# Side-chain changes in a minibinder against a histidine phosphatase family protein

A protein surface that mixes charged side chains, nonpolar patches and exposed backbone poses a chemical problem: a binder must cover the nonpolar parts while compensating any polar group it shields from water. The site studied here, on a histidine phosphatase family protein from Alphaproteobacteria, presented such a mixture across helices, loops and a strand. Every structure and binding outcome below was computed rather than measured.

Target sequence: MRLLLLRHAKSDWKDESLADIDRPLNGRGKSAAKLMAKYLKENSLLPNQILCSTAQRTRETLARLLPHLPQEAQVHLISDLYEQNEEDYCALIRKYGGRTQNLMVIGHNPSTELTALNVTGTGDAKTIEDLDEKFPTAALAVLDFDIADWSELDSKTGHLERFVKPREIKDQKD

Starting binder sequence: MSPEERHRERVEQLLQEVYTIILGQLTEAGRVASVREIAEMSLERLLRSGANDPVTRGEKAELRRRLAQ

This is the structural model for those sequences.
């Protein structure tokens, strides 16, 4: 089974009157989300189910993926992905993931980063080092597991197949 | 930027705005939905236009085509 961990794209902080949950993406964030959507499609990394935080910024990130997703892919907006931003998402993945072959979680730091670090057992040394340094906005971690149901998810059992930052995709164009 | 490129960008922005609104409605309803269902809800919202609708007929036609894919 495959886990796709996506941190929401860069937020707009200009409007101080907004509640945090209502904070939208900025221009760079919209561009990065669009770039990541193209990357996912071009590399056959499209999910069958998405667990998405209820925040405006995670919904705006997801909206840029939707045109590329299979019609039968399931979308689940989960408030705990917003509210539990100080813990990893492993308990939520065990609860909601089911038998999904390609599961995406769109969430926030530190929880997204903590999840990736908690479940990574093997991978390329440089890729693991990059993950350990920083999980920036719109970055994607791809992890593979030898499990049949997400209720079986356990620490250090995943293989980190890749870790992709939008800056790295943008640099390839030049 | 050509007029055709501006039109495509405008339509893409509208698509992203409609999807974001529908995802907000799903949050409030506590619903799981397929991508197909989200596209259907998005089309229904576009067809519900009134006299003050900022979306042009041409933009609606293009959005309908994209949501049907």
């Amino acid at each position: 089974m495959r886990l796709l961990l996506l941190r929401h794209a860069k937020s707009d902080w200009k409007d101080e009157s907004l509640a945090d949950i209502d904070r939208p993406l900025n221009g760079r964030g919209k561009s990065a989300a669009k770039l990541m959507a193209k990357y996912l499609k071009e590399n056959s990394l499209l999910p069958n189910q998405i667990l998405c935080s209820t925040a405006q910024r995670t919904r705006e990130t997801l909206a840029r993926l939707l045109p590329h997703l299979p019609q039968e892919a399931q979308v689940h907006l989960i408030s705990d992905l917003y509210e539990q931003n100080e813990e990893d998402y492993c308990a939520l993945i065990r609860k909601y993931g089911g038998r999904t072959q390609n599961l995406m979680v769109i969430g926030h730091n530190p929880s997204t980063e903590l999840t990736a670090l908690n479940v990574t057992g093997t991978g390329d040394a440089k890729t693991i080092e990059d993950l350990d340094e920083k999980f920036p906005t719109a970055a994607l971690a791809v992890l593979d597991f030898d499990i049949a149901d997400w209720s079986e998810l356990d620490s250090k059992t995943g293989h980190l197949e890749r870790f992709v930052k939008p800056r790295e995709i943008k640099d390839q164009k030049d | 930027m050509s007029p055709e490129e501006r039109h495509r960008e405008r339509v893409e922005q509208l698509l992203q705005e409609v999807y974001t609104i529908i995802l907000g409605q799903l949050t409030e309803a506590g619903r799981v939905a397929s991508v197909r269902e989200i596209a259907e809800m998005s089309l229904e919202r576009l067809l519900r236009s009134g006299a003050n609708d900022p979306v042009t007929r041409g933009e609606k036609a293009e959005l309908r085509r994209r949501l049907a894919q």

The binder had 69 residues and three helices. Each variant was made from, and compared with, the best design so far, called the current lead.

## Ala33Phe

Ala33, in a binder loop, made a backbone hydrogen bond with target Val75. The predicted effect of Ala33Phe on binding was neutral. Phenylalanine kept the bond, probably because it required no particular side chain. The starting design remained the current lead.

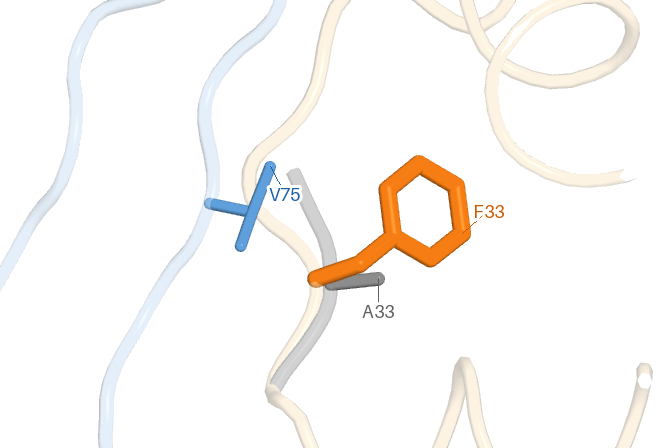
Ala33Phe beside target Val75, with the old side chain gray, the new one orange and target residues blue. Throughout, dashed lines are the polar contacts of just the one model drawn; the text counts only contacts that most of the models share.

## Leu23Gln + Val35Ile

Binder Leu23, in helix 1, lay against target Arg59, Leu62, Ala63 and Leu66. Binder Val35, in helix 2, touched target Leu69, Gln71 and Ala73, pairing backbones with the last two. The variant was expected to bind far more weakly than the current lead. No reliable pose emerged, so its contacts were unknown. A polar amide plausibly suited the leucine's largely nonpolar surroundings poorly, but isoleucine may also have contributed.

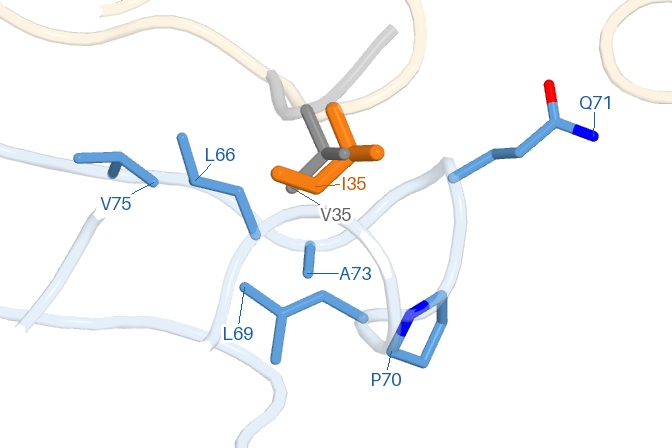
Val35Ile among target Leu66, Leu69, Gln71, Ala73 and Val75.

## Gln16Glu + Arg36Leu

Binder Gln16 touched target Arg64 and hydrogen-bonded to its backbone. Binder Arg36 hydrogen-bonded to target Gln71 and formed a salt bridge with target Glu72. Modelled in complex, the variant seemed no different as a binder. Glu16 formed salt bridges with target Lys34 and Arg64, while Leu36 lost the arginine's contacts and the pose shifted. Gains and losses may have cancelled.

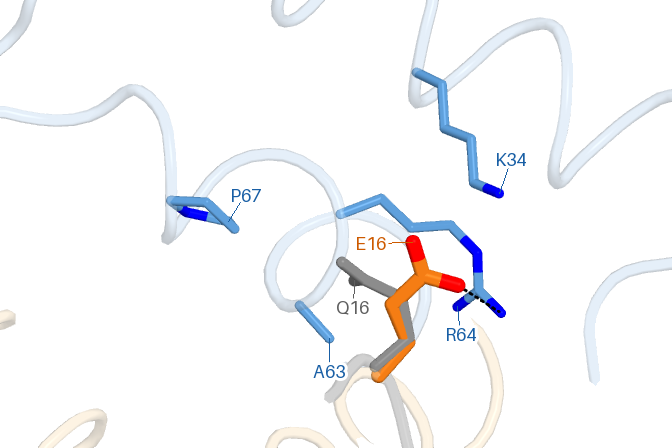
Gln16Glu with target Lys34, Ala63, Arg64 and Pro67.

## Gln16Ala + Thr27Ala

In binder helix 1, Gln16 met target Arg64 and Thr27 rested on target Thr54. According to the prediction, Gln16Ala + Thr27Ala made the binder better at holding the target, and both changes were carried forward.

Ala16 still touched Arg64, which gained a hydrogen bond from binder Gln13. Ala27 reached target Leu77 as well as Thr54. Small, helix-favoring side chains may have let the helix settle more snugly, although neither change was tested alone.

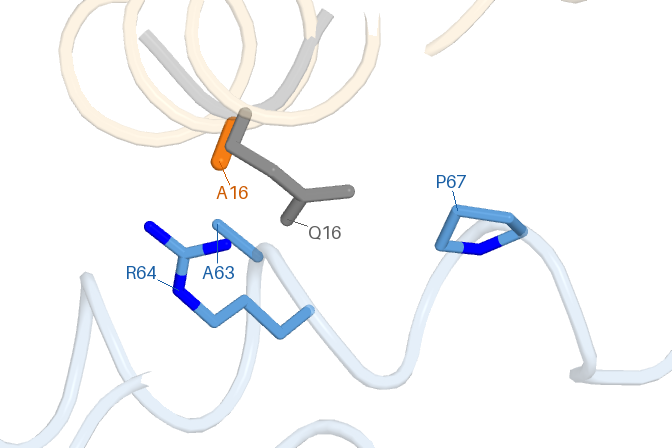
Gln16Ala with target Ala63, Arg64 and Pro67.

## Arg45Tyr

Arg45, in binder helix 2, had no lasting contact with the target. Under Arg45Tyr, predicted binding was unaffected. Tyrosine found no partner either, presumably because the position lay outside the interface.

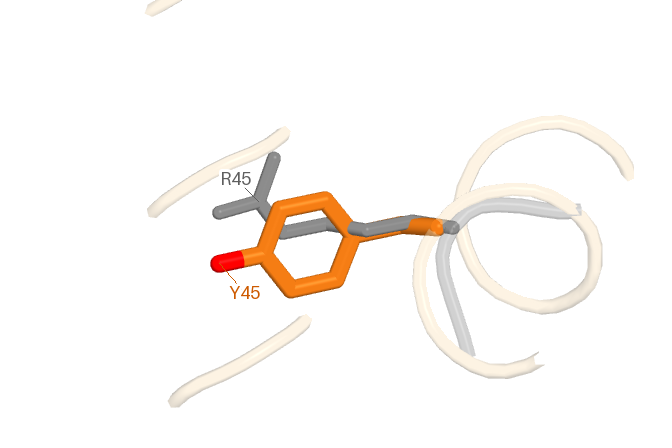
Arg45Tyr, with no target residue near enough to draw.

## Ser34Thr + Arg45Tyr

Binder loop residue Ser34 only grazed target residues Gln71 to Gln74, and binder Arg45 stood clear. Set against the current lead, the variant was computed to be an equivalent binder. Thr34 leaned on target Glu72 and Tyr45 stayed unengaged, so the extra methyl group apparently added little.

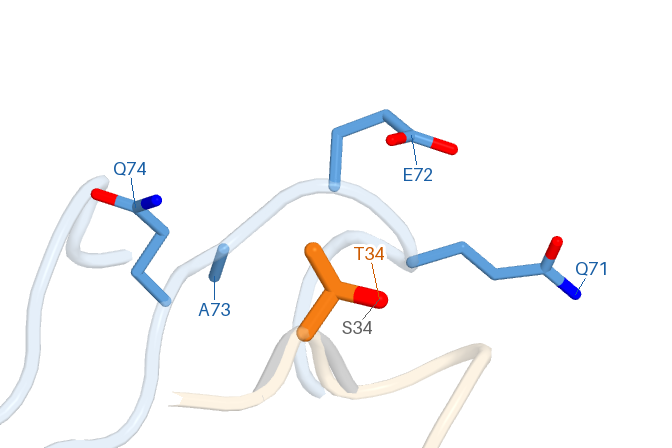
Ser34Thr beside target Gln71, Glu72, Ala73 and Gln74.

## Thr20Phe

Binder Thr20 touched target Arg59 and Glu60, with a backbone hydrogen bond to the arginine. The computed effect of Thr20Phe was neutral. The ring extended the packing to target Gln56, but the hydrogen bond disappeared, perhaps an even trade.

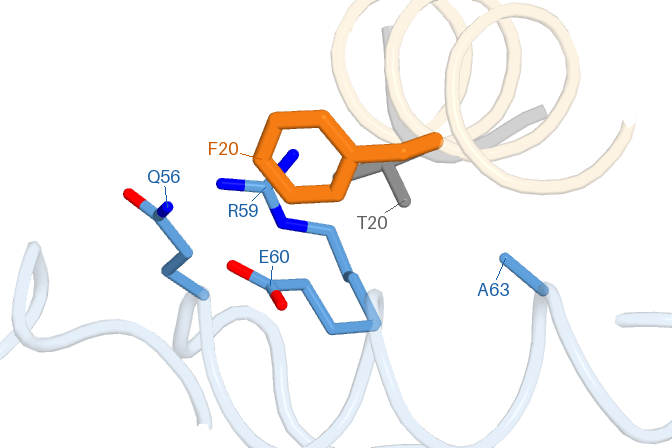
Thr20Phe with target Gln56, Arg59, Glu60 and Ala63.

## Arg36Lys

Binder Arg36 paired its backbone with target Gln71 and its charge with target Glu72. The Arg36Lys variant was expected to bind on par with the current lead. Lysine kept the backbone bond and packing but lost the salt bridge, suggesting that the ion pair contributed little.

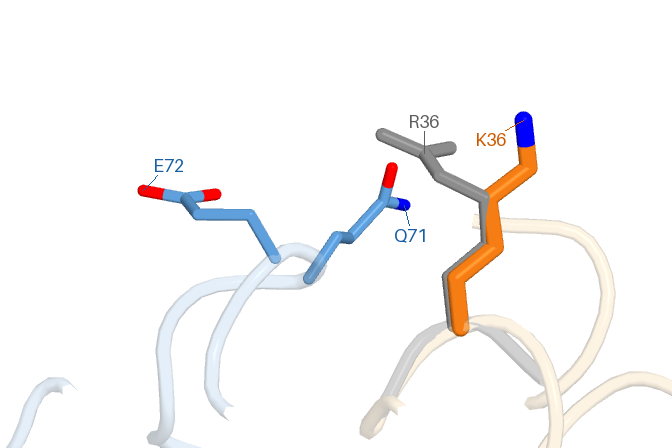
Arg36Lys beside target Gln71 and Glu72.

## Gly24Ala

Gly24, in binder helix 1, scarcely reached target Arg59. In the modelled complex, Gly24Ala seemed to leave binding unchanged. The new methyl group rested against that arginine, a contact probably too small to matter.

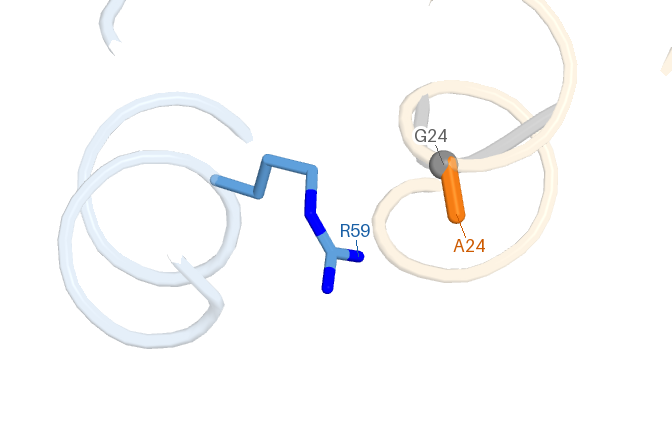
Gly24Ala beside target Arg59.

## Arg36Gln

This change removed the charge from binder Arg36, the partner of target Gln71 and Glu72. By the prediction, it made the binder no better or worse at holding the target. Like lysine, glutamine retained the backbone bond and packing with Gln71, again implying a dispensable salt bridge.

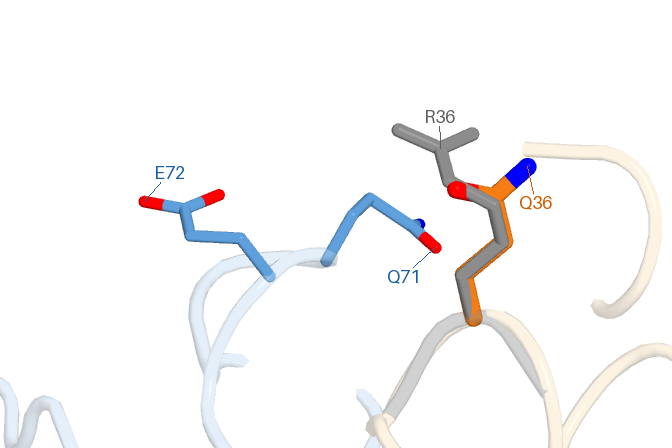
Arg36Gln beside target Gln71 and Glu72.

## Ala16Arg + Ser34Thr

Binder Ala16 sat against target Arg64, while binder Ser34 skimmed the target's Gln71 to Gln74 stretch. Under Ala16Arg + Ser34Thr, predicted binding was worse.

Arg16 still touched Arg64 but brought positive charge near target Lys34. Binder Glu12 lost its salt bridge to that lysine, and binder Gln13 its hydrogen bond to Arg64. Thr34 met target Glu72, as it had in an earlier neutral variant, making repulsion at position 16 the likelier cause.

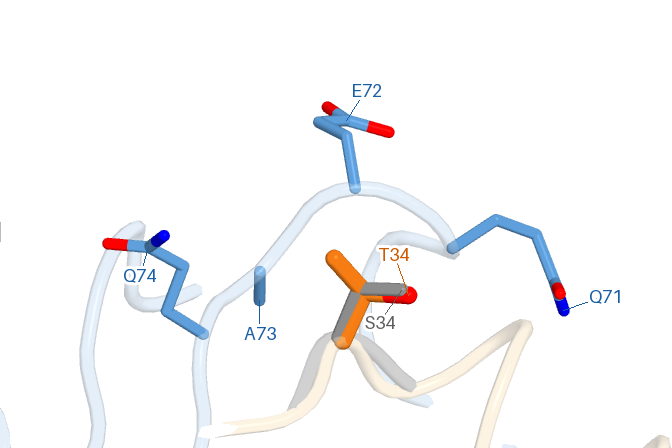
Ser34Thr with target Gln71, Glu72, Ala73 and Gln74.

## Thr20Tyr + Ile38Leu

Binder Thr20 contacted target Arg59 and Glu60, and Ile38, in binder helix 2, touched target Val75. Against the current lead, the variant was predicted to be an equivalent binder. Tyr20 kept the backbone hydrogen bond and added target Gln56, while Leu38 added target Leu66. Binder Arg66 also gained contacts, but binder Gln13 lost its hydrogen bond, possibly offsetting these additions.

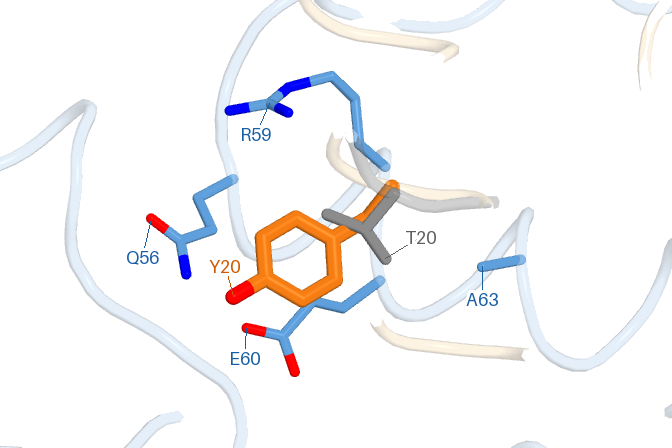
Thr20Tyr with target Gln56, Arg59, Glu60 and Ala63.

## Leu23Asp + Leu26Tyr

Binder Leu23 nestled among target Arg59, Leu62, Ala63 and Leu66, whereas binder Leu26 only brushed target Leu77. The predicted effect of the pair of changes was a large reduction in binding.

Asp23 touched target Arg59 and Leu77 but lost the other three partners, and Tyr26 made no stable contact. Stripping water from a carboxylate is costly, and both variants with a polar residue at 23 fared badly. That suggested a need for nonpolar bulk, though each carried a second change.

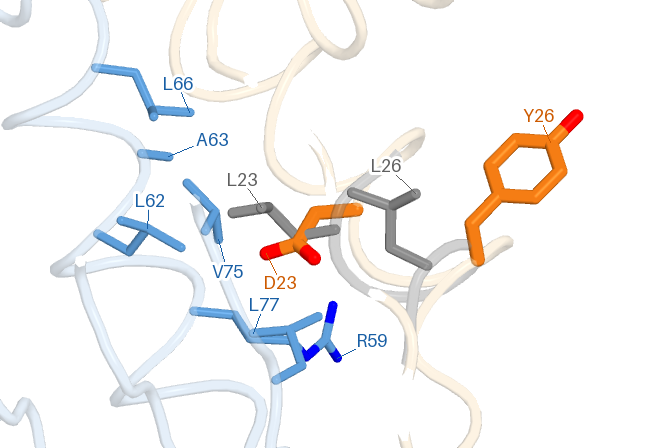
Leu23Asp + Leu26Tyr with target Arg59, Leu62, Ala63, Leu66, Val75 and Leu77.

## Gly58Ala

Gly58, in binder helix 3, had no persistent target contact. The Gly58Ala variant was expected to bind more strongly than the current lead, and it took over that role.

Ala58 also stayed off the target, so direct contact did not explain the gain. Elsewhere, binder Arg36 regained a hydrogen bond to target Gln71, and binder Ile38 and Arg66 met target Leu66 and Pro67, respectively. Alanine favors helices more than glycine does and may have steadied the fold behind these contacts.

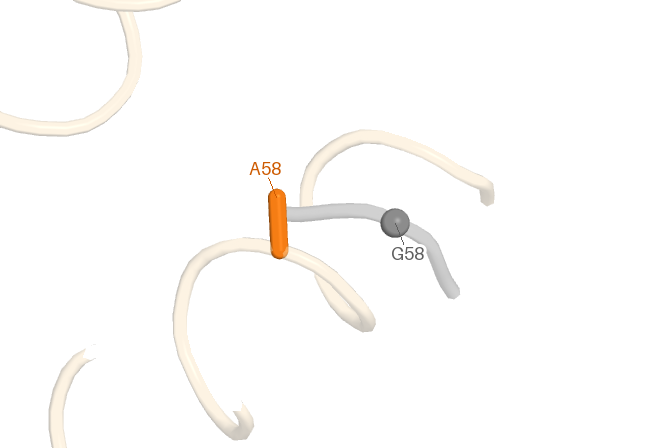
Gly58Ala, with the old binder laid onto the new pose and no target residue near enough to draw.

## Arg36Lys

Binder Arg36 now held target Gln71 through an additional hydrogen bond, alongside its salt bridge to target Glu72. Modelled in this setting, Arg36Lys seemed no different as a binder. Lysine lost both interactions but preserved the backbone pairing and packing with Gln71, which apparently sufficed.

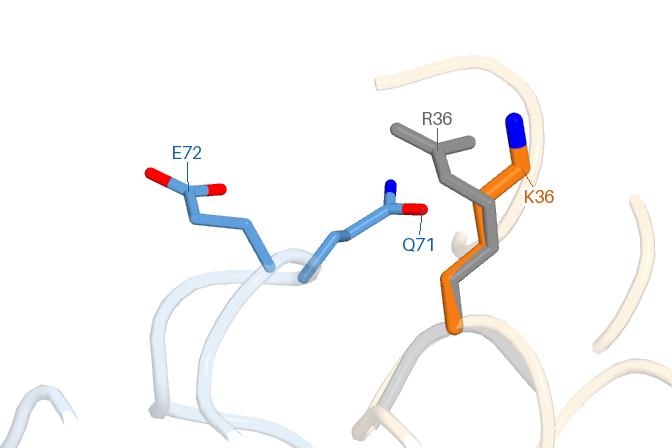
Arg36Lys with target Gln71 and Glu72.

## Leu67His

Leu67, in binder helix 3, made only glancing contact with target Gln71. According to the prediction, Leu67His made the binder worse at holding the target. Histidine's contact was equally faint, but binder Leu23 and Ile38 both lost target Leu66, and binder Gln69 lost its backbone hydrogen bond to Gln71. The leucine may have supported the interface through packing within the binder.

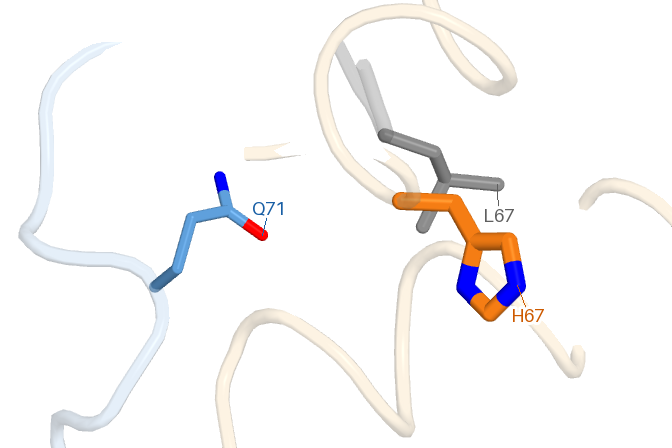
Leu67His beside target Gln71.

## What this target wants from a binder

The best design was Gln16Ala + Thr27Ala + Gly58Ala, with a confidently modelled interface and far better predicted binding than the start.

Final binder sequence: MSPEERHRERVEQLLAEVYTIILGQLAEAGRVASVREIAEMSLERLLRSGANDPVTRAEKAELRRRLAQ

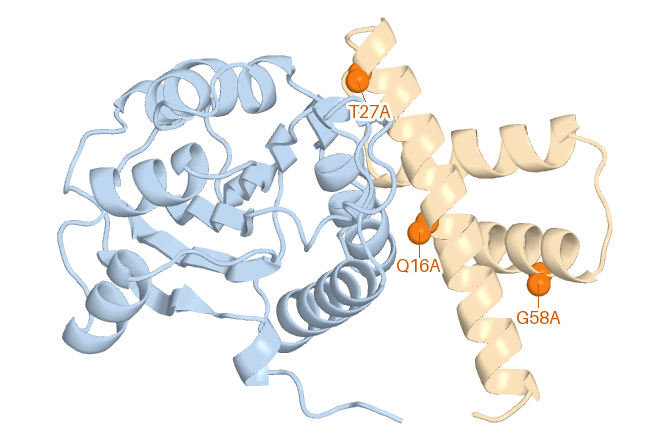
The final complex, with the target pale blue, the binder pale orange and side chains differing from the start as orange spheres.

The predictions favored a nonpolar center, with binder Tyr19, Leu23, Val35 and Ile38 gathered around target Leu66. Beside it, binder residues 33, 35 and 36 paired their backbones with target Val75, Ala73 and Gln71. Side-chain identity mattered little among those tried at binder positions 20, 24, 33, 34, 36 and 45.

They also favored alanines at binder positions 16 and 27, taken together, with Glu12 and Gln13 free to engage target Lys34 and Arg64. In binder helix 3, they preferred alanine at 58 and leucine at 67, probably as structural support. They argued against histidine at 67 and, on the evidence of paired changes, against positive charge at 16 and especially a polar or charged side chain at 23.